# Side-chain choices in a minibinder for ClpS

How does a small helical protein cover a surface where greasy side chains sit among charges and exposed backbone? Burying the nonpolar parts is favorable, but polar groups stripped of water need new partners. This site on ClpS, the ATP-dependent Clp protease adapter protein from Verrucomicrobiota, posed that problem across its helices and loops.

Target sequence: MTTETAQAPVVAANPHVSPSPQSATELRFEGMWRVVVLNDPVNLMSYVVMVFKKVFGFDEQTARKRMLEVHEQGRSIVWSGQREKAEAYVFTLQQWHLTAVLEPDETH

Starting 90-residue minibinder: SIAEIRARKVRELRRFVETKTPRELLAIVRTLNRTVQRAMADDDATGEIIHLYQLFKIARKRLYSRLMADAGDPENQRIMREFIDWLEAW

Predicted starting complex, target first:
């Protein structure tokens, strides 16, 4: 079972395969984006766990792991993928009163 | 509408907490937490959970702000310790 949540492909013009200019432009706009939840000192841990389960369908163990990353490391990447969907997730998390931001996935 | 009622309750809470002492704010925060926890037990109460959590955050943010504004006050130091101990239990 593979989770296709995020890949940080080597985004390069492959010299052996030249995508059309339109396709390359669309790929750059639709490149990988991260949904990041930031620590907010007023958040309840149990509430954050519940939100992660409801929004992303995480099981309890995964939701708790991500919540602890927020608490202990100040942030957690909770989803990665296409910009439009990442924006929708950020919007949803903000409706649940979490502090969430969008970041381009620039791993390499 | 429910949205208008909830927006009015948010405005009312913001005004209400502005005049409260840190001790009173801690009590409000604890009450709101219990209300949020009860609402979280009901899978069908999403809109109410979101609303109640917003109220909780408003009160907690005010409490924290008041405690930090006079962190040298011995009563605020006691309240801060109570607040932190309570948070660690949750």
């Amino acid at each position: 079972m593979t989770t296709e949540t995020a890949q940080a492909p080597v985004v390069a013009a492959n010299p052996h395969v030249s995508p059309s200019p339109q396709s390359a432009t669309e790929l750059r706009f639709e490149g990988m984006w991260r949904v990041v939840v930031l620590n907010d000192p007023v958040n309840l841990m149990s509430y954050v766990v519940m939100v992660f389960k409801k929004v992303f369908g995480f099981d309890e163990q995964t939701a708790r792991k991500r919540m602890l990353e927020v608490h202990e490391q100040g942030r957690s990447i909770v989803w990665s993928g296409q910009r439009e969907k990442a924006e929708a997730y950020v919007f949803t998390l903000q409706q649940w009163h979490l502090t969430a931001v969008l970041e381009p996935d620039e791993t390499h | 509408s429910i949205a208008e009622i909830r927006a009015r309750k948010v405005r009312e809470l913001r005004r209400f907490v502005e005049t409260k002492t840190p001790r009173e704010l801690l009590a409000i925060v604890r009450t709101l937490n219990r209300t949020v926890q009860r609402a979280m037990a009901d899978d069908d109460a999403t809109g109410e959970i979101i609303h109640l959590y917003q109220l909780f955050k408003i009160a907690r943010k005010r409490l924290y702000s008041r405690l930090m504004a006079d962190a040298g006050d011995p009563e605020n130091q006691r309240i801060m310790r109570e607040f932190i101990d309570w948070l660690e239990a949750w």

Each round mutated the template, meaning the best design so far. All structures and outcomes here were computed, and only experiments could confirm them.

## Round 1: D43E

Binder D43, in a loop, grazed target K54. With D43E, the complex was predicted to be about as stable as before. The glutamate made a backbone hydrogen bond to K54, but binder I50 lost one to target H97, perhaps an even trade. The template stayed.

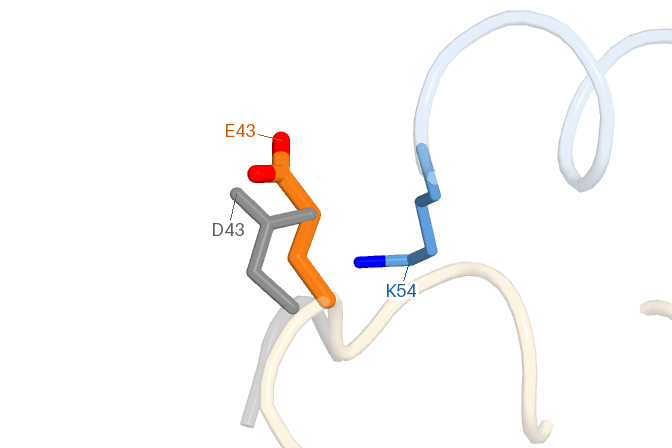
D43E beside target K54, with the old side chain gray, the new one orange and target residues blue. Throughout, dashed lines are the polar contacts of just the one model drawn; the discussion ignores those that don't recur across predictions.

## Round 2: Q54T

Binder Q54, on helix 3, rested against target H97. The Q54T form performed on a par with the template in the model and was not kept. Threonine hydrogen-bonded to H97, a gain possibly offset by the lost salt bridge between binder K57 and target D40.

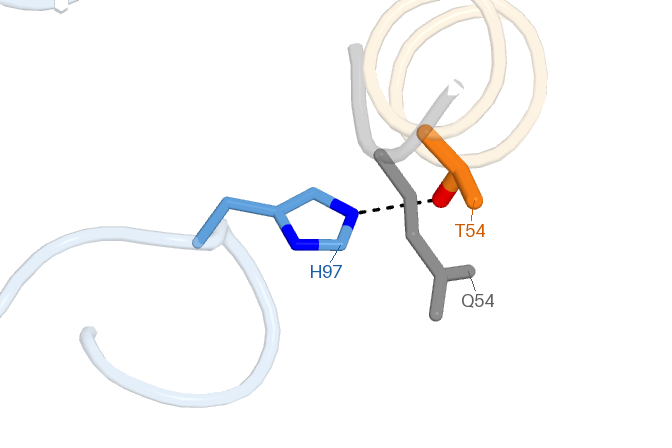
Q54T beside target H97.

## Round 3: Y53V

On helix 3, binder Y53 hydrogen-bonded to target N43 and the L44 backbone while lying against L44 and Y47. The Y53V variant was predicted to engage ClpS less strongly than the template did. No reliable bound arrangement emerged, but valine has neither tyrosine's reach nor its hydroxyl, which may explain the drop.

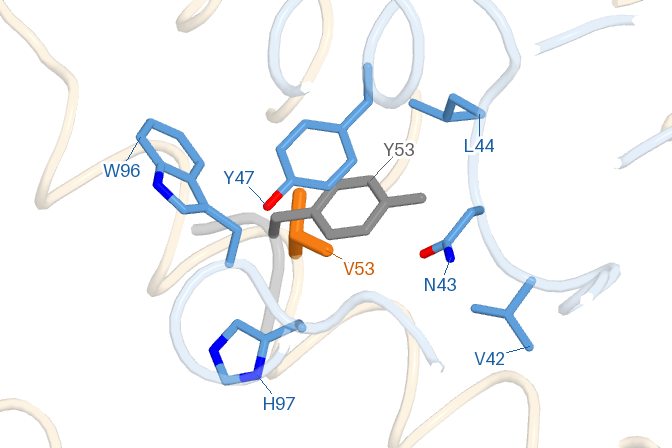
Y53V among target N43, L44, Y47 and their neighbors.

## Round 4: T46D/W90L

Binder T46, on helix 3, leaned on target W96, while the terminal W90 brushed target L44, M45 and S46. What T46D/W90L produced was much tighter predicted binding, and it became the template.

D46 kept the W96 contact and formed a salt bridge with target K54, while L90 only skimmed L44. Charge pairing is a plausible reason for the gain, though the mutations arrived together and neither can take sole credit.

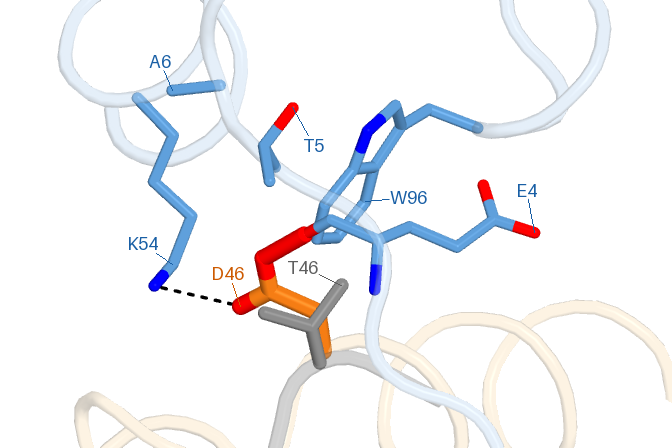
T46D near target K54 and W96, with the old binder laid onto the new pose.

## Round 5: R6T/I49D

Binder R6, on helix 1, had no lasting target contact, whereas I49, on helix 3, nestled against target Y47, M50 and W96. For R6T/I49D, the computed verdict was strongly unfavorable. The variant could not be placed with confidence. Burying a carboxylate among nonpolar side chains was probably costly, although R6T may have contributed.

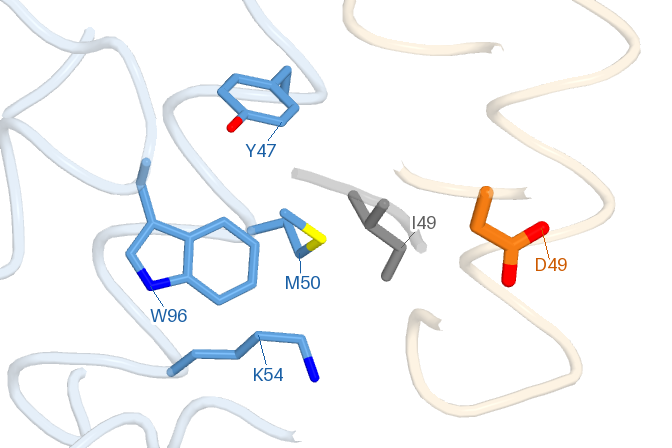
I49D laid onto the earlier design's pose, near target Y47, M50, K54 and W96.

## Round 6: D46Y

Binder D46 paired with target K54 and touched W96. Per the model, D46Y probably impaired recognition severely. Its binding geometry was uncertain, but tyrosine removed the negative charge and added a ring that may not have fitted.

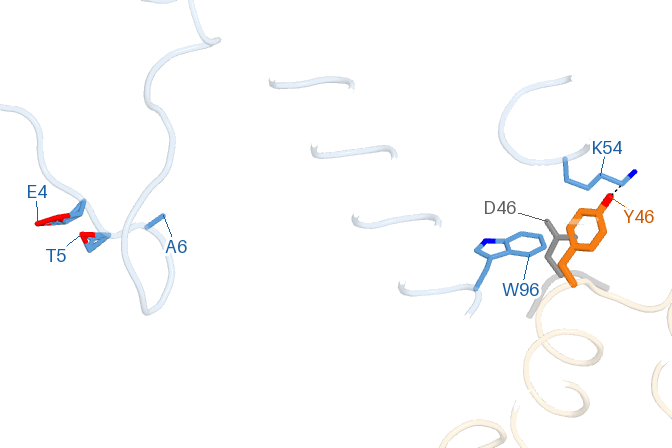
D46Y near target K54 and W96.

## Round 7: R6Y

Binder R6 had no steady partner on ClpS. With R6Y, the complex was expected to be less stable, so arginine stayed. Tyrosine found no steady partner either, and the contacts do not explain the result.

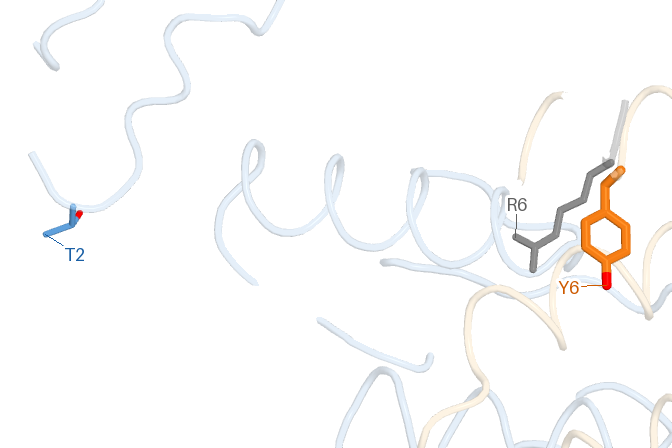
R6Y with target T2.

## Round 8: Y53L

Binder Y53 still hydrogen-bonded to target N43 and the L44 backbone, and its ring met L44, Y47 and H97. The Y53L form performed far worse than the template in the prediction, with no trustworthy pose. Taken with valine, leucine suggested that hydrophobicity alone could not replace an aromatic ring with a polar tip.

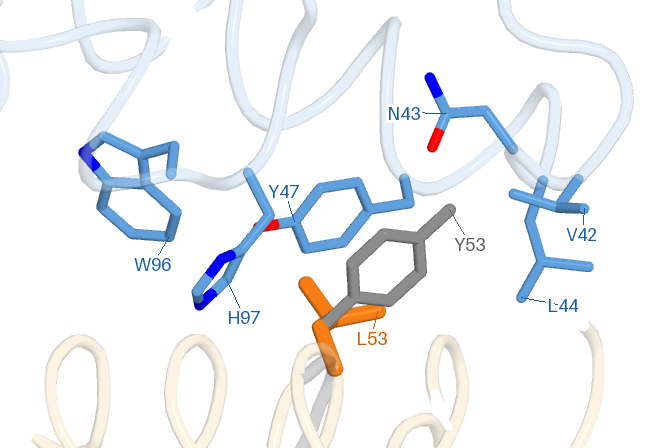
Y53L laid onto the earlier design's pose, near target N43, L44, Y47 and H97.

## Round 9: W86I

Binder W86, on helix 4, made no persistent target contact. The W86I variant engaged ClpS more strongly in the model and became the template.

Isoleucine itself only grazed target L44. Elsewhere, binder R60 gained a hydrogen bond to target N43, binder Y64 met target V42, and binder L87 bonded backbone to backbone with target M45, while binder I49 and K57 lost some contacts. The smaller side chain may have let helix 4 settle differently against the target.

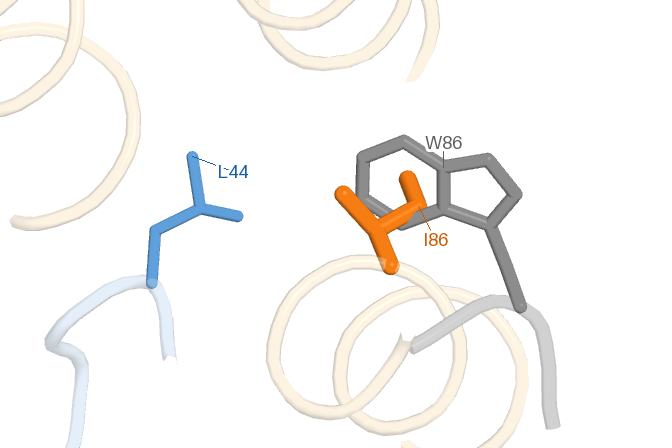
W86I near target L44, with the old binder laid onto the new pose.

## Round 10: L90Q

In this template, binder L90 sat against target M45, S46, R64 and M67. L90Q produced weaker predicted binding. Glutamine kept just a glancing contact with R64, probably because its amide suited the methionine-lined patch poorly.

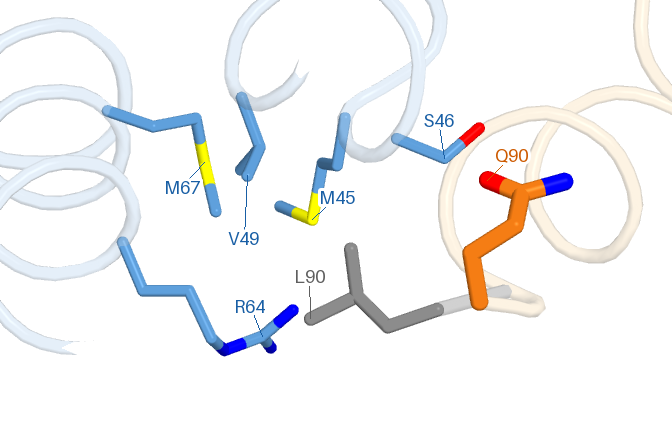
L90Q near target M45, S46, V49, R64 and M67.

## Round 11: A89Q/L90S

In the binder's tail, A89 lightly touched target S46, and L90 occupied the methionine patch. The computed verdict on A89Q/L90S was unfavorable. Q89 made no steady contact, S90 lay against target L44 instead, and binder L87 lost its backbone bond to target M45. Losing leucine was a likely cause, as in round 10, though A89Q was not tested alone.

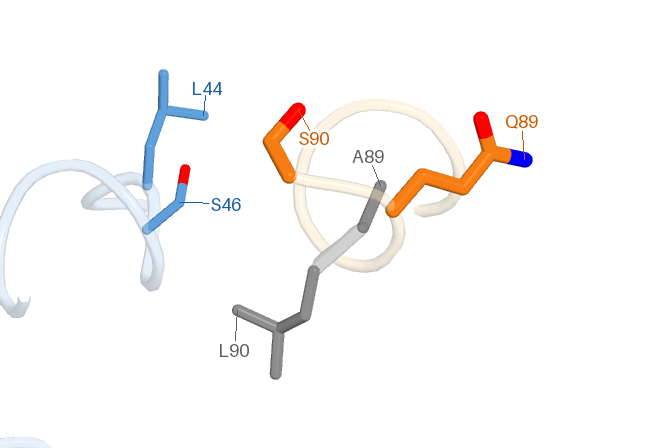
A89Q/L90S near target L44 and S46, with the old binder laid onto the new pose.

## Round 12: I50E

Binder I50, on helix 3, pressed against target W96 and made a backbone hydrogen bond to H97. According to the model, I50E probably impaired recognition. Glutamate touched both residues and hydrogen-bonded to H97, but binder I49 lost target Y47, and binder Y53 lost its bond to target N43. A charge here may have unsettled its neighbors.

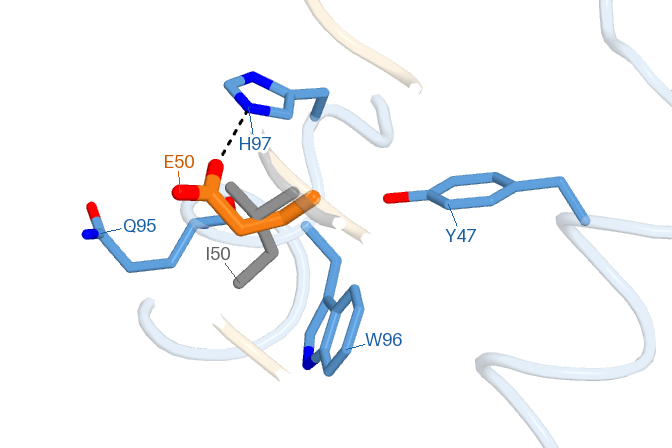
I50E near target Y47, Q95, W96 and H97.

## Round 13: A71P

Binder A71 lay in a loop without stable target contact. With A71P, the complex was predicted to be about as stable as before, and the template stood. Proline likewise stayed off the target, and the loop apparently tolerated its rigidity.

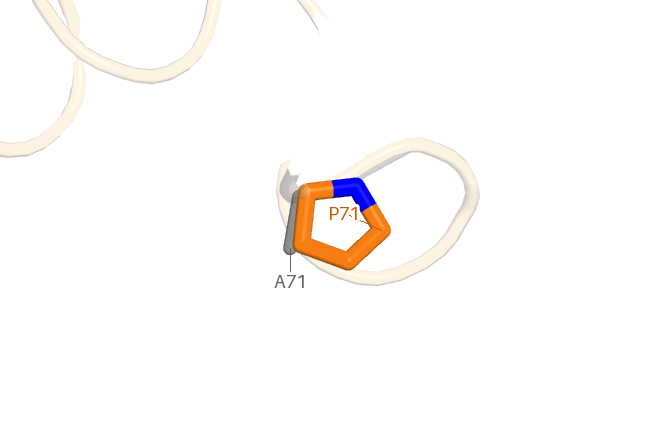
A71P, with no target residue close enough to draw.

## Round 14: R60Y

Binder R60, on helix 3, formed a salt bridge with target D40, hydrogen-bonded to N43 and the V42 backbone, and rested on V42. The R60Y form was predicted to perform about level with the template and was not kept. Tyrosine retained only the V42 interactions, but binder K57 regained its links to target D40 and the H97 backbone, perhaps compensating.

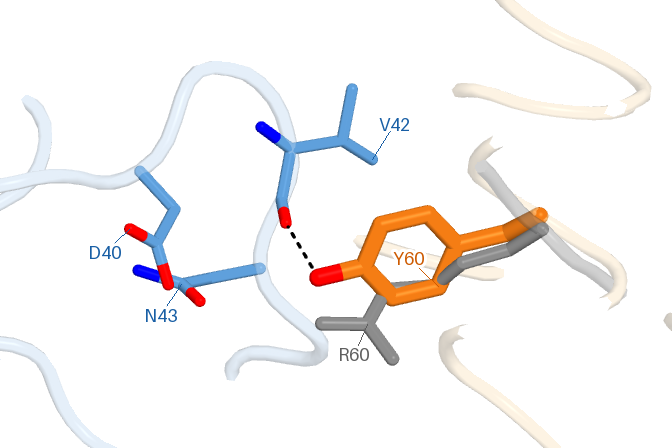
R60Y near target D40, V42 and N43.

## Round 15: F56Y/L90A

Binder F56, on helix 3, covered target L44, while L90 held the methionine patch. The F56Y/L90A variant engaged ClpS far less strongly in the model than the template did.

Y56 kept L44 and added a hydrogen bond to the target's V42 backbone. A90 merely brushed target L44 and S46, and binder L87 and E88 let go of target M45. A loosened tail would fit the other L90 variants, but the share due to F56Y is unknown.

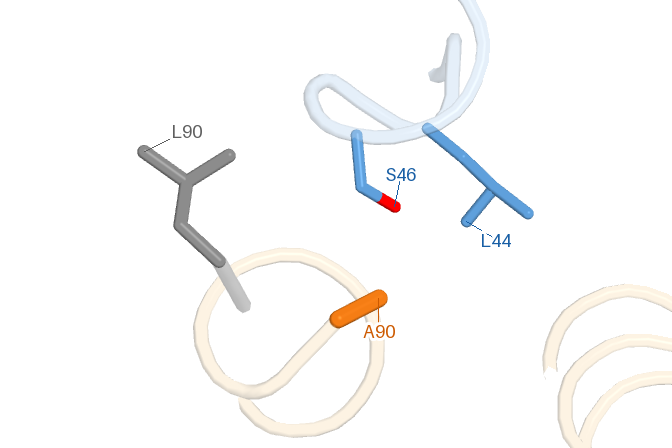
L90A near target L44 and S46, with the old binder laid onto the new pose.

## Round 16: I49A

Binder I49 lay against target Y47 and W96. What I49A produced was weaker modelled binding. Alanine scarcely reached either ring, and nearby hydrogen bonds rearranged, suggesting that this position needed nonpolar bulk.

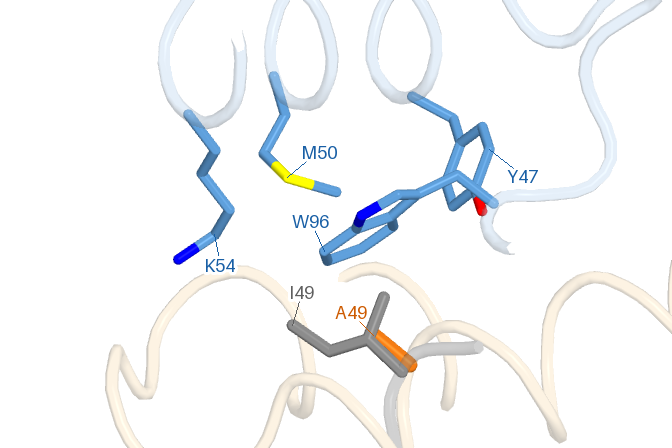
I49A near target Y47, M50, K54 and W96.

## Round 17: R60A

Binder R60 still engaged target D40, V42 and N43. For R60A, the predicted verdict was favorable, and it became the template.

Alanine kept only the packing against V42, while salt bridges formed from binder K57 to target D40 and from binder D43 to target K54. Arginine's polar contacts may not have repaid the cost of ordering and desolvating it. Since R60Y also restored the K57 bridge without a gain, small size may have mattered too.

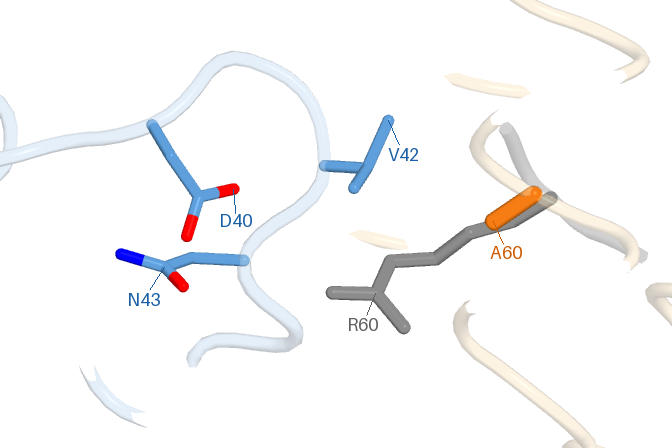
R60A near target D40, V42 and N43.

## The combination T46D/R60A/W86I/W90L

This design ranked best overall, with predicted binding far better than that of the start.

Final sequence: SIAEIRARKVRELRRFVETKTPRELLAIVRTLNRTVQRAMADDDADGEIIHLYQLFKIAAKRLYSRLMADAGDPENQRIMREFIDILEAL

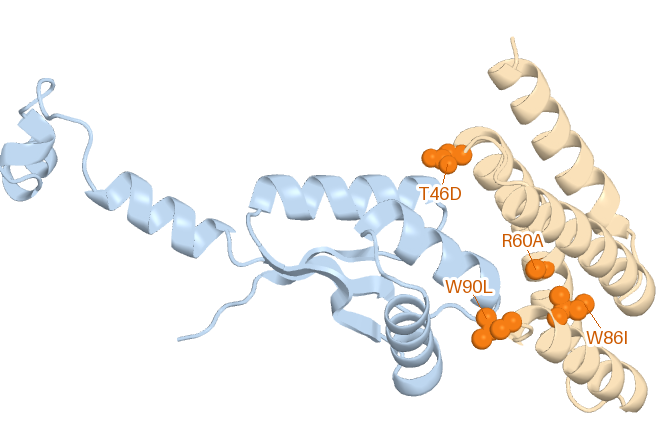
The final complex, with ClpS pale blue, the binder pale orange and the side chains of T46D/R60A/W86I/W90L as orange spheres.

## What ClpS wants from a binder

The predictions favored an interface built on helix 3. Binder position 53 preferred tyrosine, which combined packing against target L44, Y47 and H97 with a hydrogen bond to the L44 backbone. Isoleucines at binder 49 and 50 covered target W96, and aspartate at 46 paired with target K54. Alanine did best at binder 60, beside target V42.

Near the binder's end, the predictions favored isoleucine over tryptophan at 86, and leucine at 90 against target M45 and M67. They argued against aliphatic replacements at 53, a small side chain at 49, negative charge at 50 and probably 49, tyrosine at 46 or 6, and polar or probably very small residues at 90.